Client: The target is a Mov34/MPN/PAD-1 family protein from Bacteroidota.

Target sequence: MSNMCKAIRFKLPNNEILQINGDVIKKLSSFKQIESKSTEAGGILLGRIIKETNHLIIDELTIPSHNDVRKRFYFKRNKNSHQEIVDIRWLESDKTENYFGEWHTHAEDIPIPSSVDKNDWRRRVKEDKLFLFFLISIIVGRKNIGVWLTDKNKKTVKLRKINVGI

Starting minibinder: MEDRVADGATIRRQGNFLFVEIEGFPYTAIWVSPDVTAEVTVTDDEAIITLYDPNKPDPEELVIRRGERDRV

Backbone model:
Amino acid sequence: MSNMCKAIRFKLPNNEILQINGDVIKKLSSFKQIESKSTEAGGILLGRIIKETNHLIIDELTIPSHNDVRKRFYFKRNKNSHQEIVDIRWLESDKTENYFGEWHTHAEDIPIPSSVDKNDWRRRVKEDKLFLFFLISIIVGRKNIGVWLTDKNKKTVKLRKINVGI
Amino acid sequence: MEDRVADGATIRRQGNFLFVEIEGFPYTAIWVSPDVTAEVTVTDDEAIITLYDPNKPDPEELVIRRGERDRV
Repeated sequence: MSNMCKAIRFKLPNNEILQINGDVIKKLSSFKQIESKSTEAGGILLGRIIKETNHLIIDELTIPSHNDVRKRFYFKRNKNSHQEIVDIRWLESDKTENYFGEWHTHAEDIPIPSSVDKNDWRRRVKEDKLFLFFLISIIVGRKNIGVWLTDKNKKTVKLRKINVGI
Repeated sequence: MEDRVADGATIRRQGNFLFVEIEGFPYTAIWVSPDVTAEVTVTDDEAIITLYDPNKPDPEELVIRRGERDRV
């Protein structure tokens, strides 16, 4: 039997669904800062919009590259290394898999974004090229994962996890 | 105050999102307030999505160039 994690779903404003696929959850979880000297990890979130339902699916991510800056409480991706992977995935998907946002880890059980994190998200949604015109942000804590949405007008909201009915 | 779209473009509203399909361009989504209307125009090189918010003095233009990639 596969050891794959289950997908996790979040409610976007007004009932739209954001799904994070199980293989993405597994990769994110593998970077948790468990040990006292663990450094932050981070990368880019990739996804697609399912045309029939307009559900947003995060189905891939970039992981830390050799050239990234990683410290106990700081992560800065090397722009070119991550861009190269994003471009490859975009071409391989016939241009249907796009930049949805960013992720990084926190050395804490329940992740809370800092003012620095929020300011970075607001800057990204304005300066980066996103075909969503909003940014999804994931912070991986030791016990929980938090997900936020930042719009072009610099509003950031935390998304609520959906318990799938089942 | 209705949405206005070029031939080959469509807008679908779902909650606070506009989903914009433009022939030859990536499928896109925009998080907006319910009062915003949109105009989509398309040239050979660009698609321009103009957002009209009645609570703001100026419209906002979102530009997608043909062949443009994500920039991260």

Consultant: All the structures and binding effects discussed here are computed predictions, not experimental measurements.

Client: The first variant is Y27F+D70H. Binder Y27 contacts target I49, K51 and N54, hydrogen bonding to N54. Binder D70 lies against target N98, Y99 and F131 and bonds to Q83, N98 and Y99. What happens?

Consultant: The pair is predicted to destabilize the complex. F27 touches only target I49, while H70 reaches W90 but drops the N98 bond. Either lost hydrogen bond could be the cost.

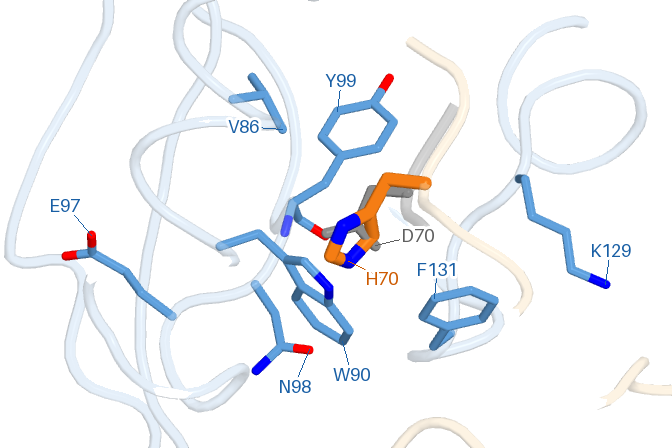
D70H near target W90, N98, Y99 and F131, with the old side chain gray, the new one orange and target residues blue. These views use one predicted model apiece and draw its polar contacts as dashes; the text counts only contacts that most of the models share.

Client: What about F19V+L51M? Binder F19 rests on target I49 and N54, and binder L51 just grazes target K152.

Consultant: The calculation strongly disfavors it and finds no reliable bound arrangement, so there are no new contacts to read. Valine may be too short to replace the ring, but L51M could also contribute.

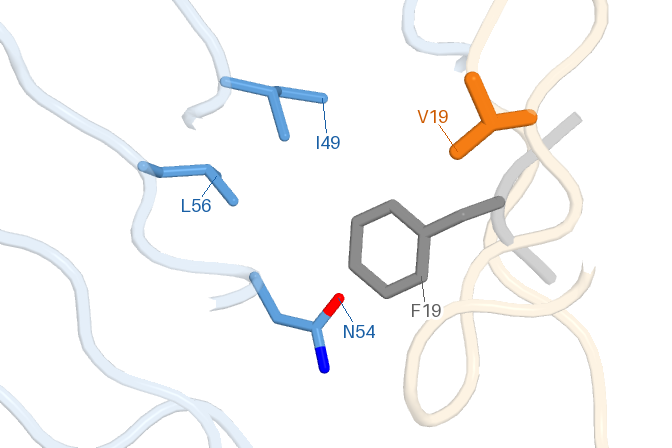
F19V with target I49, N54 and L56.

Client: And Y27T+R69I+D70L? Besides the contacts of Y27 and D70, this involves binder R69, which lies against target W90 and forms a salt bridge with D87.

Consultant: It is disfavored. T27 and I69 only brush the target, although L70 nestles against target V86, W90, Y99 and F131. That nonpolar contact apparently cannot make up for the lost salt bridge and hydrogen bonds.

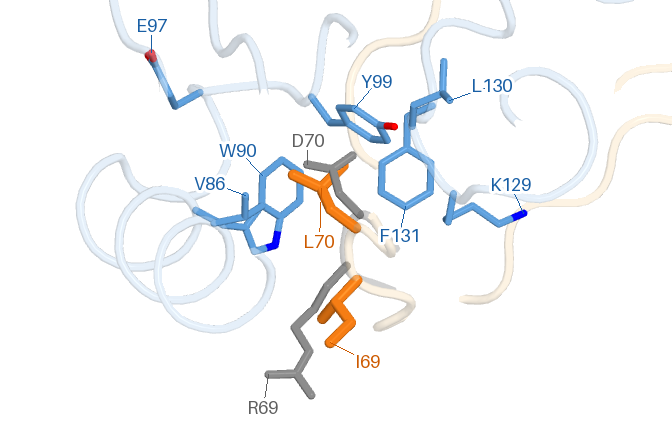
D70L and R69I near target V86, W90, Y99 and F131.

Client: F19H+R69Q changes the binder's ring on target I49 and its partner for target D87. How does it fare?

Consultant: The prediction is a less stable complex. H19 bonds to target E16 but leaves I49, and Q69 keeps W90 without the salt bridge. Losing either the hydrophobic contact or the charge pair could explain it.

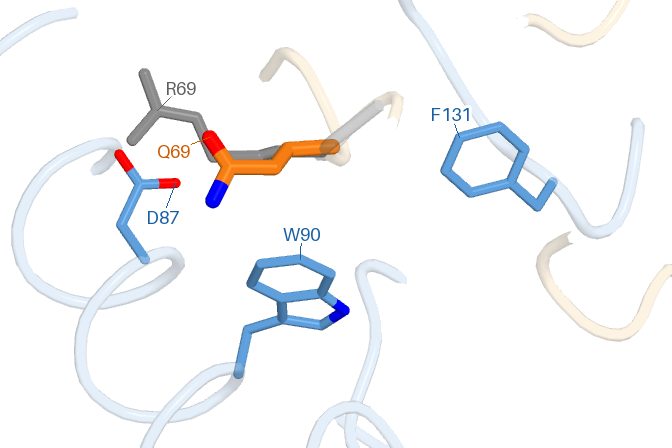
R69Q with target D87, W90 and F131.

Client: Next is Q14H+P26F+E60D. Binder Q14 hydrogen bonds to target E16 and N54, binder P26 touches target F131, and binder E60 touches target K152.

Consultant: The calculation disfavors this set. H14 and D60 make only glancing contact, and F26 finds no lasting partner. All three positions lose contacts, so none can be singled out.

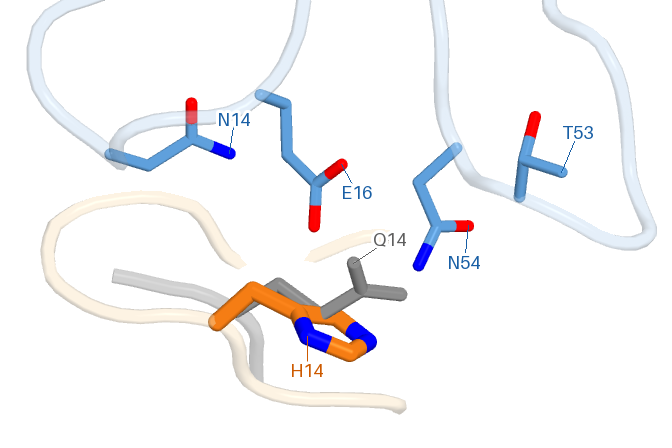
Q14H near target N14, E16 and N54.

Client: What does Q14D do alone, at that same site beside target E16 and N54?

Consultant: It is predicted to destabilize the complex. D14 still bonds to target N54, but places a negative charge near E16. Repulsion probably replaces the hydrogen bond that the neutral amide made.

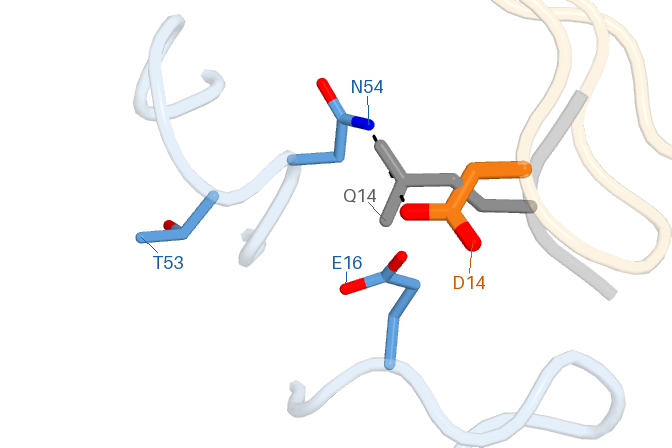
Q14D with target E16, T53 and N54.

Client: Consider T28V+D70P. Binder T28 bonds to the backbone of target F131, and D70 has its bonds to target Q83, N98 and Y99.

Consultant: This pair is predicted to stabilize the complex and becomes the baseline. V28 packs against target F133. P70 sits among target W90, Y99 and F131, keeping the backbone bond to Q83. Both put nonpolar side chains against aromatic rings, and proline may also stiffen the loop, though their shares cannot be separated.

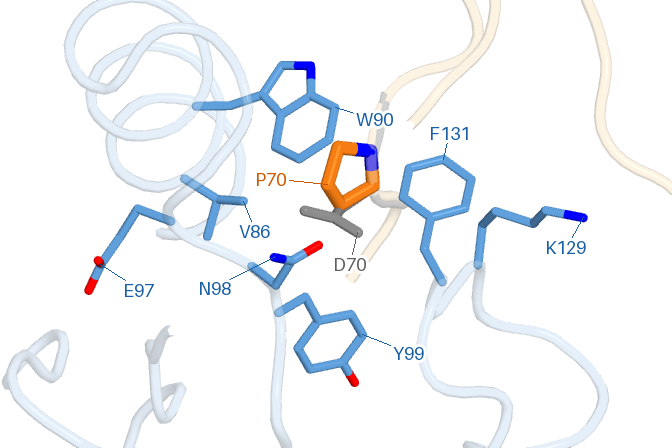
D70P near target W90, N98, Y99 and F131.

Client: From that baseline, what about E68V? Binder E68 touches target K129 and F131, forming a salt bridge with K129.

Consultant: The swap is disfavored. V68 retains only the F131 contact, and binder V63 loses its backbone bond to target K129. As a lone swap, it suggests that the charge pair helps hold this loop in place.

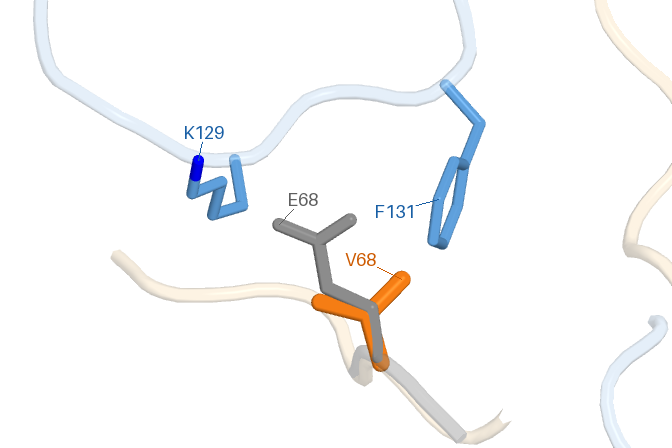
E68V with target K129 and F131.

Client: And V28H+E68W+P70M? Binder V28 meets target F133, E68 pairs with target K129, and P70 lies among the target's aromatic rings.

Consultant: The complex is predicted to be much less stable. H28 touches target F131 and F133, W68 leans on K129, and M70 adds N98. Contact remains, but the salt bridge and proline's rigidity are gone, and either may matter.

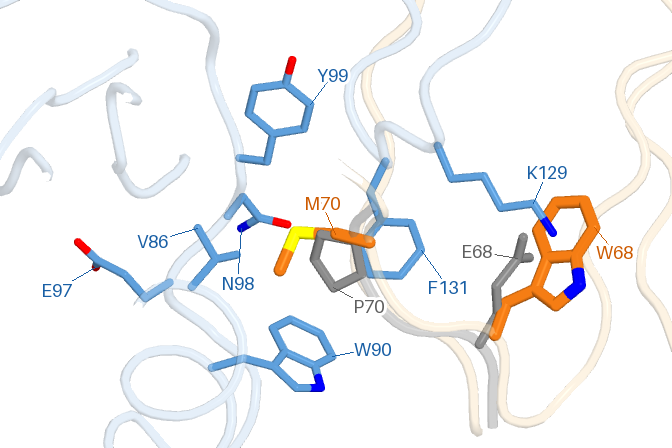
P70M and E68W near target W90, Y99, K129 and F131.

Client: How about L62N+E68P+V72L? Along with E68's salt bridge, it changes binder L62, against target F133 and K152, and binder V72, tucked among target I44, Q83, V86 and Y99.

Consultant: It is strongly disfavored, with no dependable binding geometry. Removing the acid at 68 is one suspect, but three interface positions change together, so this says little about leucine at 72.

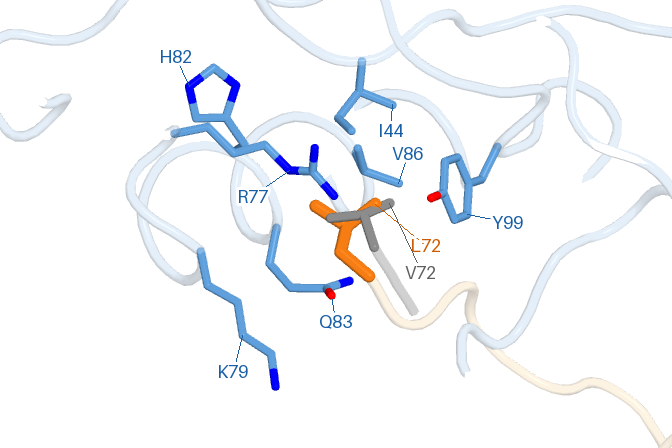
V72L near target I44, Q83, V86 and Y99.

Client: Then A29K+R69F+V72W? Binder A29 skims target I49, F131 and L132, R69 pairs with target D87, and V72 occupies the pocket by target I44.

Consultant: A large destabilization is predicted, and again the binder cannot be placed with confidence. Lysine brings charge to a hydrophobic patch, phenylalanine cannot form the salt bridge, and tryptophan may crowd the pocket. These remain guesses.

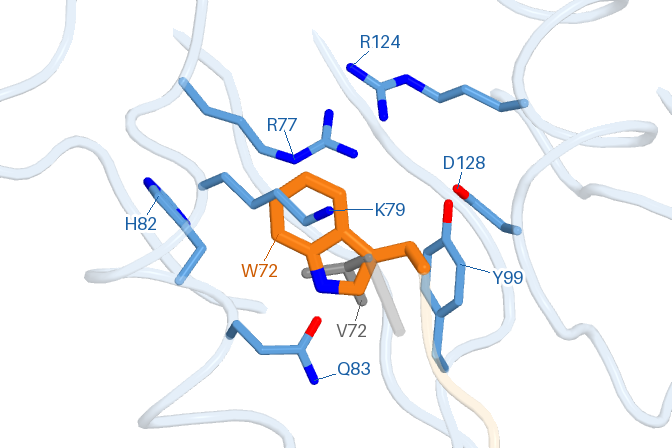
V72W near target R77, H82, Q83 and Y99.

Client: What does N16Y do? Binder N16 is in a loop touching target N14.

Consultant: Predicted stability is essentially unchanged, and the baseline stays. Y16 touches the same target residue, so the ring seems to find nothing extra.

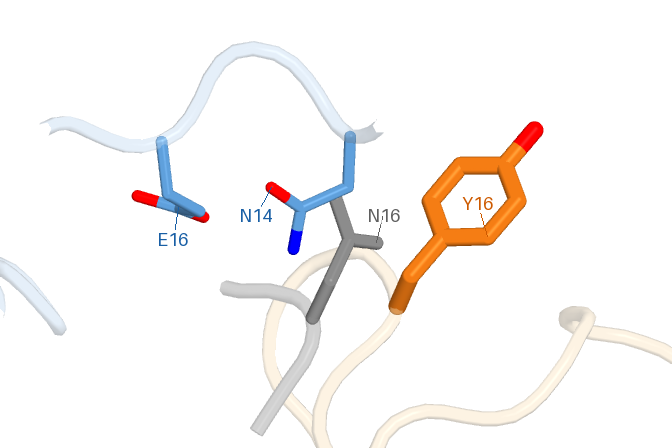
N16Y with target N14 and E16.

Client: Take I22V+E68G+P70Y. Binder I22 has no persistent target contact, while E68 holds target K129 and P70 meets target W90, Y99 and F131.

Consultant: The calculation disfavors it heavily. V22 stays off the interface and G68 hardly reaches the target. Y70 spreads onto target V86, E97 and N98, yet wider contact does not rescue the variant. The lost salt bridge and a floppier loop are plausible causes.

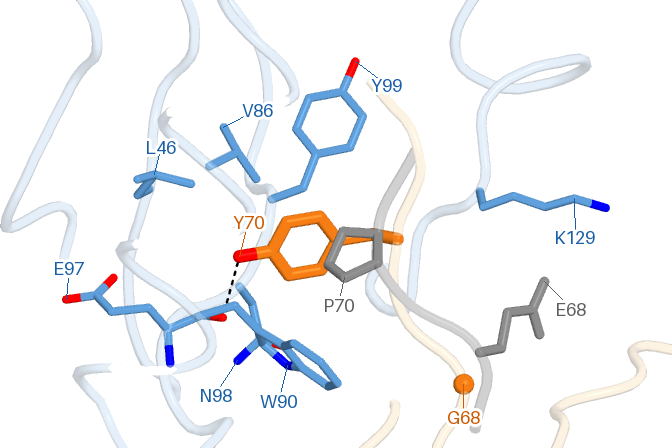
P70Y and E68G near target V86, W90, E97, Y99 and K129.

Client: What about L62V+V63A+E68M? Binder L62 touches target F133 and K152, while V63's backbone and E68's side chain both engage target K129.

Consultant: This is predicted to destabilize the complex. V62 keeps only target F133, A63 has no steady partner, and M68 touches only F131. Letting go of K129 is a likely cost, as with E68V.

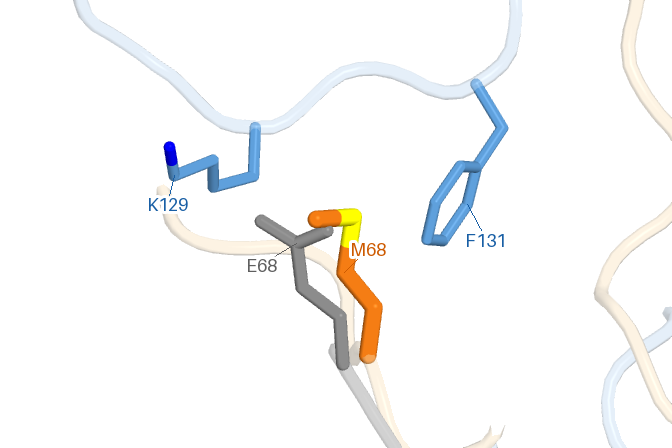
E68M with target K129 and F131.

Client: And V72P alone? Binder V72 contacts target I44, Q83, V86 and Y99, with backbone bonds to K79 and Q83.

Consultant: The calculation favors it, so it joins the baseline. P72 keeps target I44, V86 and Y99 but loses both backbone bonds. The local contacts do not explain the gain, though a more rigid tail might.

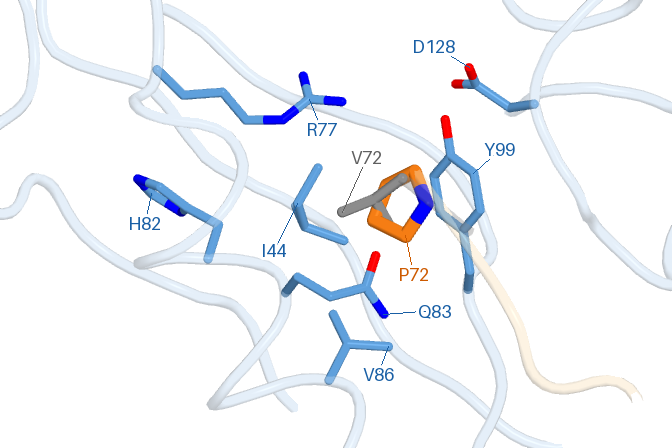
V72P near target I44, Q83, V86 and Y99.

Client: Now Y27E+W31M+P72M. Binder Y27 contacts target I49, K51 and N54. Binder W31 covers target P13, F134, L149, D151, K155 and V157, and P72 sits by target I44, V86 and Y99.

Consultant: Together they are predicted to stabilize the complex, and all three enter the baseline. E27 forms a salt bridge with target K51, which the earlier phenylalanine and threonine could not. M31 covers a smaller patch of target P13, N14, F134 and L149. M72 keeps target I44 and Y99, reaches R77 and H82, and restores the backbone bond to Q83. The new charge pair is an appealing explanation, but it is not isolated.

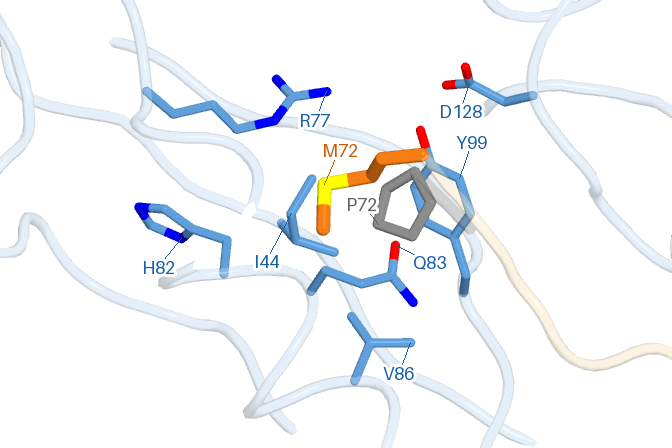
P72M near target I44, R77, H82, Q83 and Y99.

Client: How does E61V+L62H+E68D fare? Binder E61 has no regular partner, L62 rests on target F133, and E68 pairs with target K129.

Consultant: The calculation finds it about even, so nothing is carried forward. V61 grazes target K152, H62 stays on F133, and D68 preserves the K129 salt bridge. This suggests that charge matters more than length at 68.

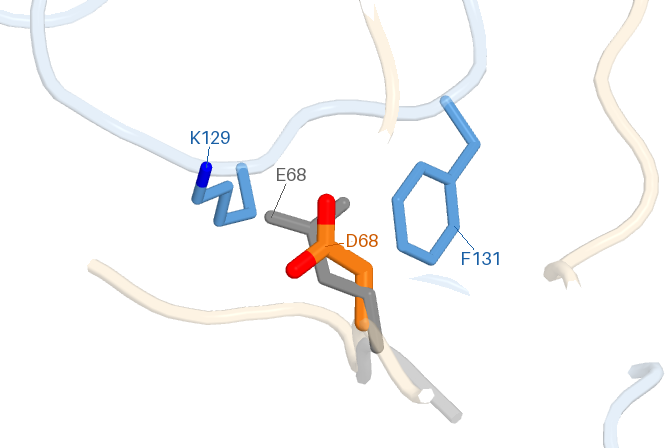
E68D with target K129 and F131.

Client: And Q14N+M72V? Binder Q14 now bonds to target N54 and the backbone of K51, while M72 contacts target I44, R77, H82, Q83 and Y99.

Consultant: No real change in stability is predicted, and the baseline stands. Binder N14 makes the same bonds as glutamine. V72 keeps target I44, Q83 and Y99, trading H82 for V86. Methionine therefore seems dispensable here, hinting that Y27E or W31M supplied the earlier gain.

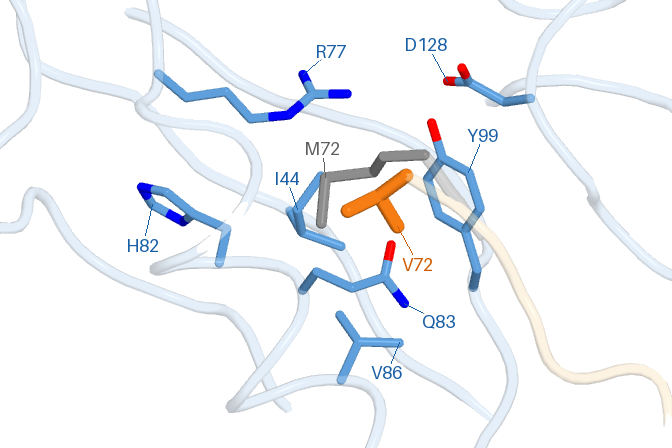
M72V near target I44, H82, Q83, V86 and Y99.

Client: Which design is best overall?

Consultant: The one carrying Y27E+T28V+W31M+D70P+V72M relative to the start. The calculation strongly favors it over the starting binder and models its interface with confidence.

Final sequence: MEDRVADGATIRRQGNFLFVEIEGFPEVAIMVSPDVTAEVTVTDDEAIITLYDPNKPDPEELVIRRGERPRM

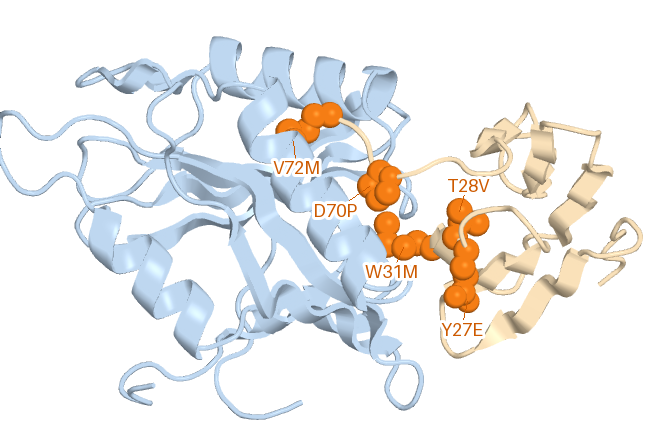
The whole final complex, with the target pale blue, the binder pale orange and side chains that differ from the start as orange spheres.

Client: So what does this target want from a binder?

Consultant: The predictions favor hydrophobic packing flanked by matched charges. Along the binder's strands, F19 covers target I49, V28, I30, L62 and I64 gather around target F133, and M31 meets target P13, F134 and L149. In the binder's tail, they favor proline at 70, against target W90 and F131, and a modest nonpolar residue at 72, by target I44 and Y99. Valine, proline and methionine all serve at 72.

Among polar groups, they favor an acid at binder 68 for target K129, arginine at 69 for target D87, and a neutral amide at 14 for target N54. Acids at binder 21 and 27 face target K51 in the best design.

The clearest things to avoid, going by single swaps, are an acid at binder 14 and loss of the acid at 68. Replacing F19 or R69, or putting larger side chains at 70, is also disfavored by the calculation, though that evidence comes only from combined swaps.